# Side-chain choices in a minibinder against an OB domain

The starting design is a helical minibinder of 92 residues, modelled against an OB domain-containing protein from the TACK group.

Target sequence: MALQVRVSELKRGVKHVVVEGVVRDMGPVKEFQLPEPLEPARYATATLADDSGEIKLTLWNYDMEGVEAGKRIRVEDGYVTSFKGRLQLNVGFTGRVVLLGAT

Starting design: NEEVERLFKVVDENAGEIKKILEKFPDDPEAFKIVLDQKLERYQGVVFGEKVEKIVDVFVLSLVEALKQGEDIDRKTIVEILRASLEVVENQ

In silico complex, binder last:
Amino acid sequence: MALQVRVSELKRGVKHVVVEGVVRDMGPVKEFQLPEPLEPARYATATLADDSGEIKLTLWNYDMEGVEAGKRIRVEDGYVTSFKGRLQLNVGFTGRVVLLGAT
Amino acid sequence: NEEVERLFKVVDENAGEIKKILEKFPDDPEAFKIVLDQKLERYQGVVFGEKVEKIVDVFVLSLVEALKQGEDIDRKTIVEILRASLEVVENQ
């Protein structure tokens, strides 16, 4: 069972986290061909927020389906990286994005 | 430092892949890093922590700058840039 974690508790290098929040925005999609194996790929960077803070979220390929500003989501099996002091939440190889709907 | 040693091993073993990714994002170090991180987690199971954070930042920025300057980015050059990046961080 992965631990659900608040955004403010995320640190570079953590793995296998569960994070819930609301998407604040969705950046442009970048499309390209990955080398070895050569395959099409795309990602976009969103902002995911809860009441403790905000974090950039990288969404790859089909993980971005249904994700848009205002949507509540859960990232299951996420990991955290950083660049120049800015943290990035990512969906792990075995992870997924769950769209959380209103009742 | 165990995490530094792991970083050097991973970079040395994957220098060819690193070069290919760098060439796809020659002016975008953030995109280069995003793709690199995904490849490392997906294929190596590796996510580096805070101890090497500054080294990796300097490394990524230096690679992009070297490519912009027209340098031939081969395996030897990639490893040398990583070593120089470690020295920069250690002298701070």
């Amino acid at each position: 069972m992965a631990l659900q974690v608040r955004v403010s508790e995320l640190k570079r290098g953590v793995k296998h986290v569960v994070v819930e929040g609301v998407v604040r925005d969705m950046g442009p999609v970048k499309e390209f061909q990955l080398p070895e194996p050569l395959e099409p790929a795309r990602y976009a960077t969103a902002t995911l927020a809860d009441d403790s803070g905000e974090i950039k979220l990288t969404l790859w390929n089909y993980d971005m389906e249904g994700v848009e500003a205002g949507k509540r989501i859960r990232v299951e099996d996420g990991y955290v990286t950083s660049f120049k002091g800015r943290l990035q939440l990512n969906v792990g190889f075995t992870g997924r994005v769950v769209l959380l709907g209103a009742t | 430092n165990e995490e530094v040693e792991r970083l050097f091993k991973v970079v040395d073993e994957n220098a060819g892949e690193i070069k290919k990714i760098l060439e796809k994002f020659p002016d975008d170090p953030e995109a280069f890093k995003i793709v690199l991180d995904q490849k490392l987690e997906r294929y190596q199971g590796v996510v580096f922590g805070e101890k090497v954070e500054k080294i990796v930042d300097v490394f990524v920025l230096s690679l992009v700058e070297a490519l912009k300057q027209g340098e031939d980015i081969d395996r030897k050059t990639i490893v040398e840039i990583l070593r120089a990046s470690l020295e920069v961080v250690e002298n701070q």

Binder helix 1 lies beside the target loop carrying P35 and E36. Helix 2 crosses a strand surface rich in aromatic residues, including target F32, Y43, W60 and Y79. Helix 3 reaches target R12, and side chains from helices 2 and 3 gather around target F83.

All structures and effects described here are computational predictions, assessed at the binding interface rather than measured. Each mutant is made from the working design, the best so far, and compared with it. Residues belong to the binder unless labelled as the target's.

## 1. P29V and R42Q

Together, P29V and R42Q are expected to reduce affinity greatly. P29 rests against target F83, and R42 forms a salt bridge with target E39 that neutral glutamine cannot reproduce. The mutant cannot be placed reliably on the target, and either substitution could be responsible.

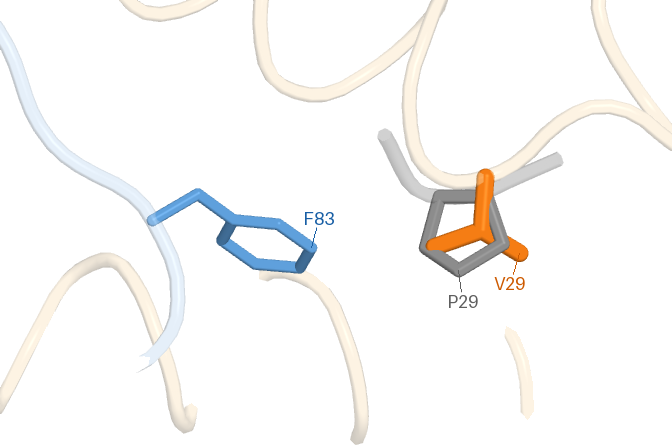
P29V overlaid on the earlier pose near target F83, with the old side chain gray, the new one orange and target residues blue. Throughout, dashed lines are the polar contacts of just the one model drawn; only those that persist from model to model count as bonds in the text.

## 2. K24Q and K39Y

With K24Q and K39Y, predicted binding is essentially unchanged. Where K24 only grazes target Q33, glutamine hydrogen-bonds to its backbone and touches target F32. Position 39 shifts from target L34 to P35. Loss of the G45 backbone hydrogen bond to target K15 may offset the gains. The starting design stays in place.

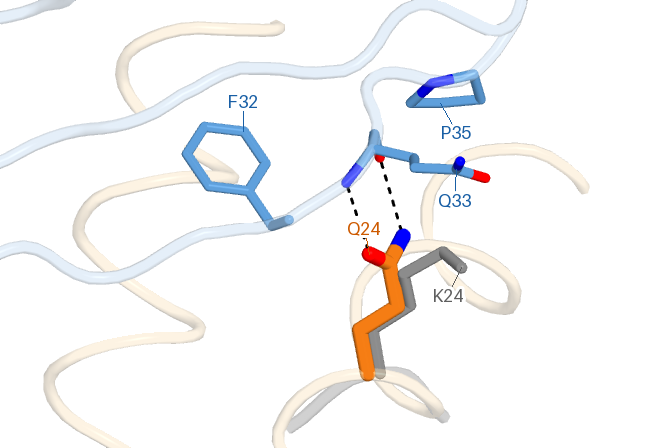
K24Q beside target F32, Q33 and P35.

## 3. E41D and D57E

The mutant carrying E41D and D57E is a better predicted binder and becomes the working design. Position 41 keeps its contacts, while the longer acid at 57 adds a salt bridge to target R12. Extra reach is a plausible explanation, although neither substitution is tested alone and other contacts shift, including a new salt bridge from E3 to target K15.

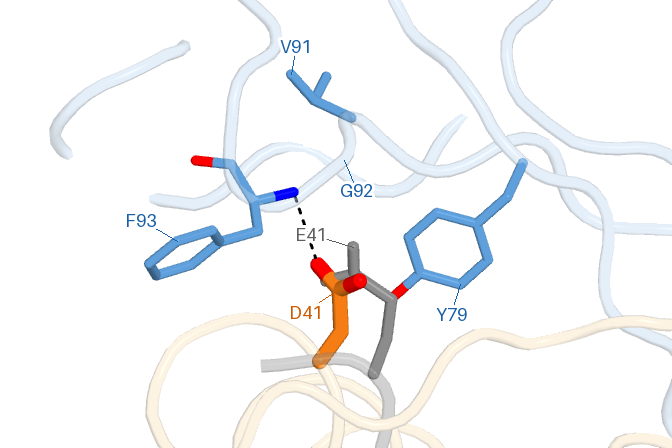
E41D with target Y79, V91, G92 and F93.

## 4. I34T

I34T is predicted to weaken binding severely. Isoleucine lies against target Y43 and Q88, whereas the threonine mutant has no dependable bound arrangement. Both side chains are β-branched, so the loss probably reflects threonine's smaller size and polar hydroxyl on a largely aromatic surface.

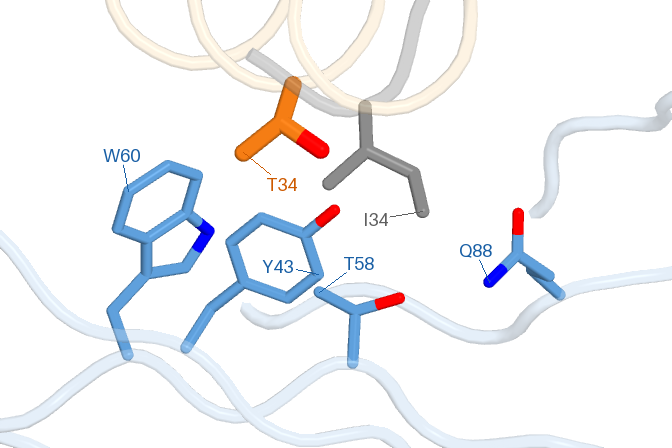
I34T superimposed on the earlier pose, among target Y43, T58, W60 and Q88.

## 5. E53D

E53D is expected to enhance affinity and is carried forward. In the working design, E53 forms a salt bridge with target R12 and a hydrogen bond to the backbone of target S82. Aspartate keeps both, and F48 gains contact with target T81, though some contacts elsewhere lapse. The shorter acid may give up less flexibility to make the same bonds.

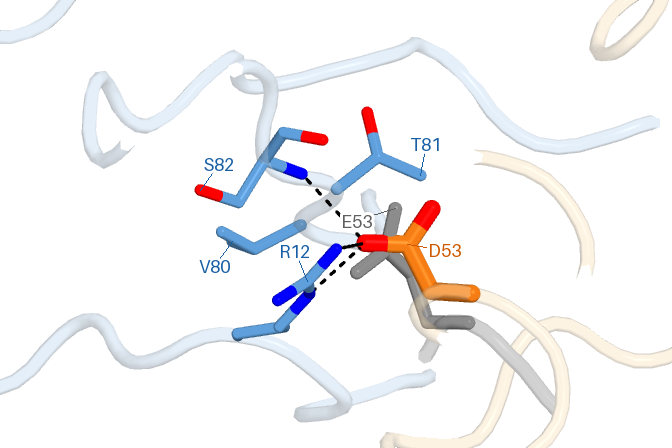
E53D next to target R12, T81 and S82.

## 6. R42K and E57K

Combining R42K with E57K gives a far poorer predicted binder, with no trustworthy placement. Beforehand, R42 touches target Y62 and F93, and E57 pairs with target R12. Lysine at 57 would face that arginine with a like charge. Repulsion is a likely cause, but R42K may contribute.

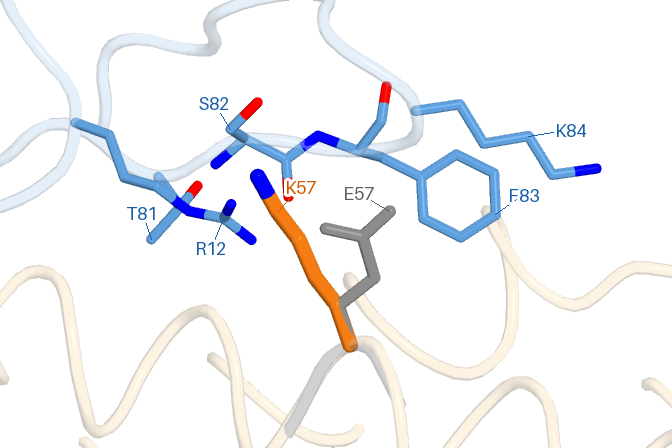
E57K laid over the earlier pose, near target R12, F83 and K84.

## 7. I34R and D37L

Predicted binding is sharply reduced by I34R with D37L. I34 contacts target Y43, while D37 only skims target Y79 and T81. The mutant's position is too uncertain to assign new contacts. A long, charged side chain may suit site 34 poorly, though its effect cannot be separated from that of D37L.

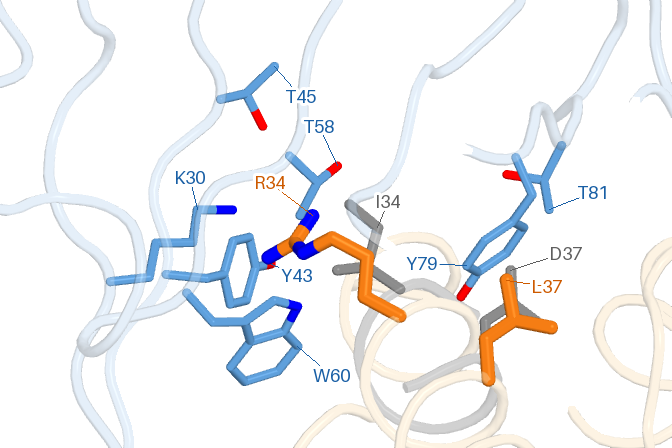
I34R and D37L on the earlier pose, with target Y43, W60, Y79 and T81.

## 8. E17T and Q38Y

E17T and Q38Y are predicted to strengthen binding, and both enter the working design. Threonine replaces a like-charge encounter with target E36 by a hydrogen bond, and K20 regains a salt bridge to that residue. Tyrosine keeps the contact with target W60, adds target L34, and hydrogen-bonds to target N61 instead of Y62. Charge relief and broader packing may both help.

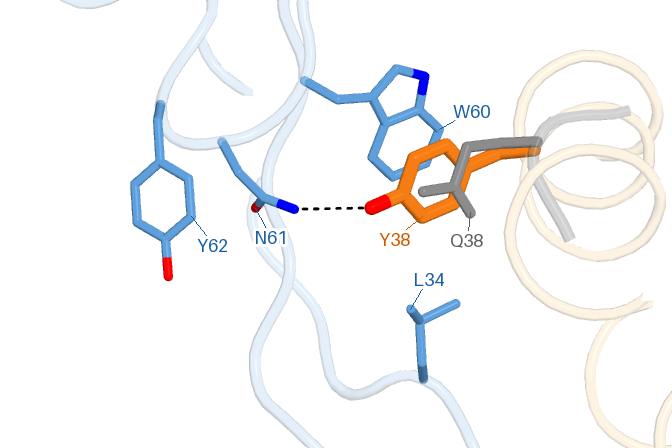
Q38Y among target L34, W60, N61 and Y62.

## 9. D41G

D41G leaves predicted binding about the same and is not kept. Aspartate touches target Y79 and hydrogen-bonds to the backbone of target F93, while glycine makes no lasting contact. These interactions apparently contribute little overall, perhaps because the acid must shed water to form them.

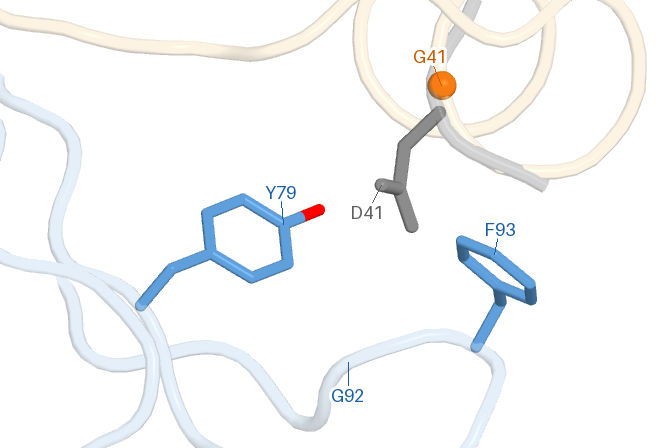
D41G beside target Y79, G92 and F93.

## 10. F25K and K54W

The F25K and K54W mutant scores below the working design. F25 leans on target F32, but lysine finds no stable partner, and K24 loses its hydrogen bond to the backbone of target Q33. Position 54 touches target R12 with either side chain. Lost aromatic packing is a reasonable, though unisolated, explanation.

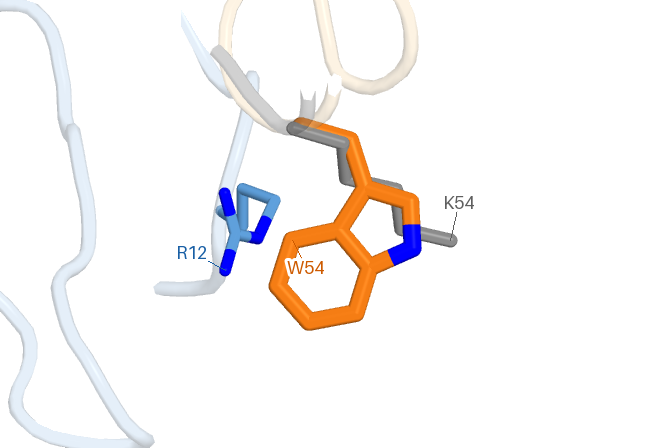
K54W alongside target R12.

## 11. E3M and I34W

E3M with I34W is expected to reduce affinity. Methionine gives up the salt bridge to target K15. Tryptophan contacts target F83 and Q88 in place of isoleucine's partners, target Y43 and W60, suggesting that the large ring does not fit the same site. Either change could account for the decline.

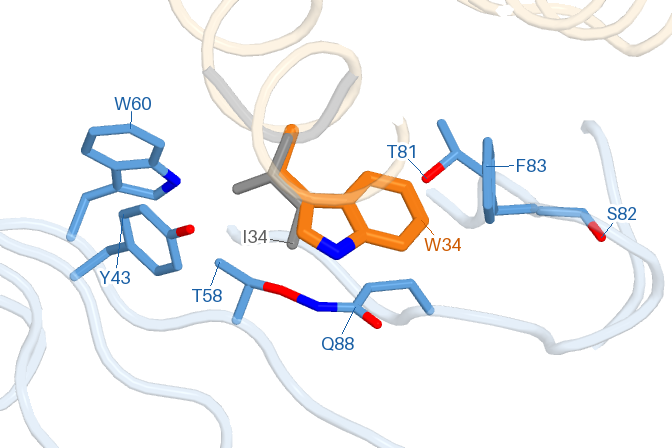
I34W with target Y43, W60, F83 and Q88.

## 12. F48L

F48L scores about level with the working design, which retains phenylalanine. Leucine holds the contact with target Y79 but no longer reaches target T81, while D28 regains a salt bridge to target K30. A smaller hydrophobic side chain seems adequate in this loop.

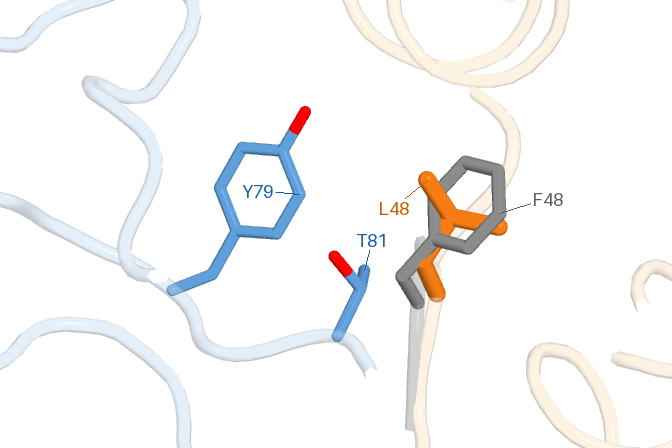
F48L near target Y79 and T81.

## 13. K20E and Y38H

After K20E and Y38H, predicted binding is little changed, and neither is adopted. Position 20 loses its salt bridge to target E36 but still touches target P35. Histidine stays against target W60 while losing target L34 and N61. The lost contacts may be dispensable, or partly offset by T17 meeting target P35.

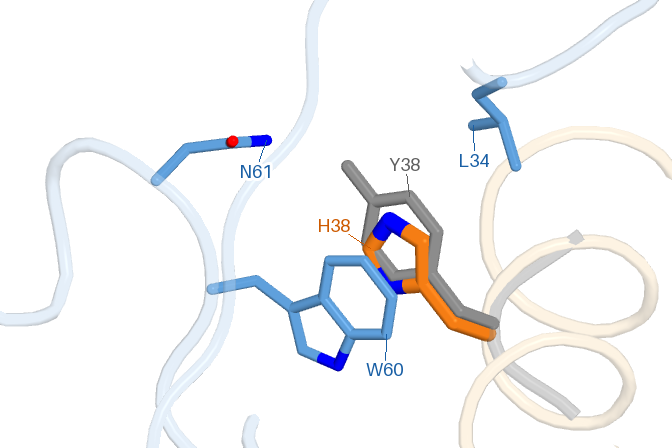
Y38H with target L34, W60 and N61.

## 14. K39Y and D41M

K39Y and D41M have no clear effect on predicted affinity, so the working design stands. Position 39 trades target L34 and a hydrogen bond to the backbone of target E36 for contact with target L38. Methionine lies along target Y79, G92 and F93 without aspartate's hydrogen bond. New packing may balance the lost polar interactions.

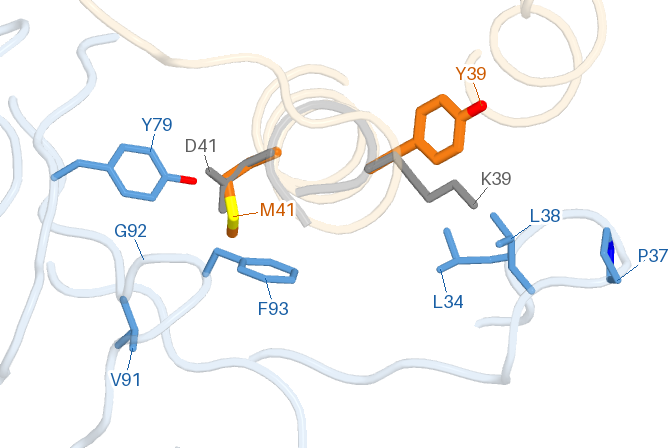
D41M and K39Y near target L34, L38, Y79 and F93.

## 15. E30R and L61F

E30R plus L61F makes a much poorer predicted binder, for which no convincing complex emerges. Both original residues touch target F83, and E30 also pairs with target R86. Arginine could repel that partner, while phenylalanine could crowd the target's ring. This mutant cannot distinguish the two.

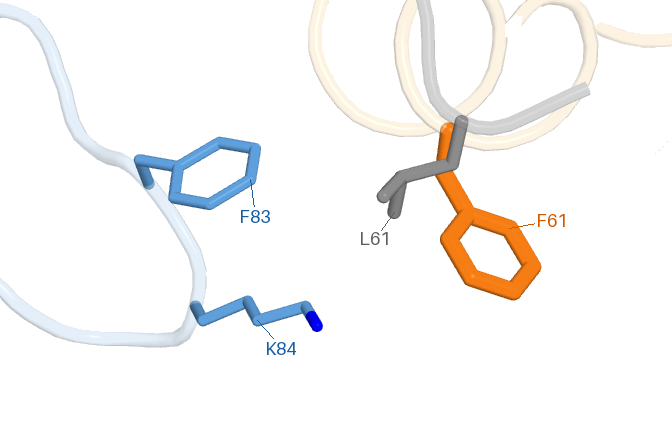
L61F placed on the earlier pose beside target F83 and K84.

## 16. L61G

L61G scores far below the working design. Glycine loses leucine's contact with target F83, and F48 also parts from target Y79 and T81. Leucine's size and shape seem to help seat this part of the binder, although glycine may also destabilize helix 3.

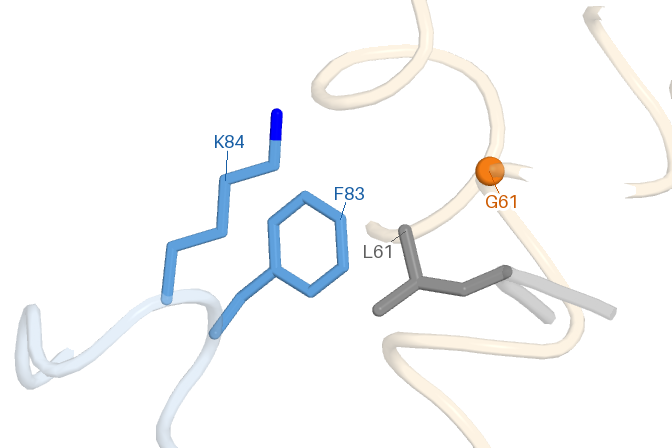
L61G next to target F83 and K84.

## 17. K20R

Predicted binding is effectively unchanged by K20R, and lysine stays. Arginine preserves the contact with target P35 and the salt bridge to target E36, though packing against the latter diminishes. The two basic residues appear interchangeable here.

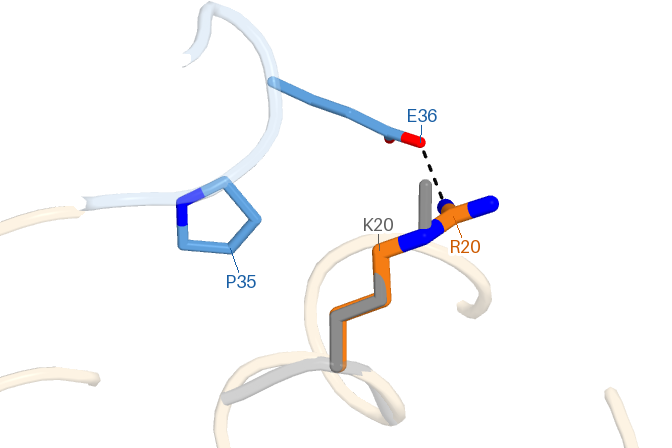
K20R beside target P35 and E36.

## What this target wants from a binder

The highest-ranked design carries E17T, Q38Y, E41D, E53D and D57E. It is a far better predicted binder than the start, with a confidently modelled interface.

Final design: NEEVERLFKVVDENAGTIKKILEKFPDDPEAFKIVLDYKLDRYQGVVFGEKVDKIVEVFVLSLVEALKQGEDIDRKTIVEILRASLEVVENQ

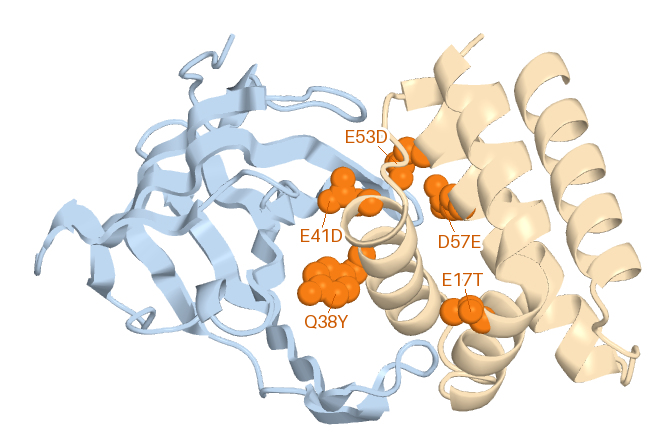
The final complex, with the target pale blue, the binder pale orange and side chains that differ from the start as orange spheres.

The predictions favor medium-sized aliphatic side chains against the target's aromatic residues: I34 on target Y43 and W60, and L61 on target F83. Single substitutions give the clearest evidence for these positions. Around target R12, they favor a short acid at 53 and probably a longer one at 57.

Paired substitutions more tentatively support a neutral polar residue at 17 beside target E36, an aromatic ring at 38 on target W60, phenylalanine at 25 on target F32, and acids at 3 and 30 facing target K15 and R86. Positions 20, 24, 39, 41 and 48 tolerate the alternatives tried.

The predictions argue most directly against small or polar replacements for I34 and against removing the L61 side chain. With less certainty, they also disfavor bulkier residues at either site, positive charges at 30 or 57, and replacing P29 and R42 together.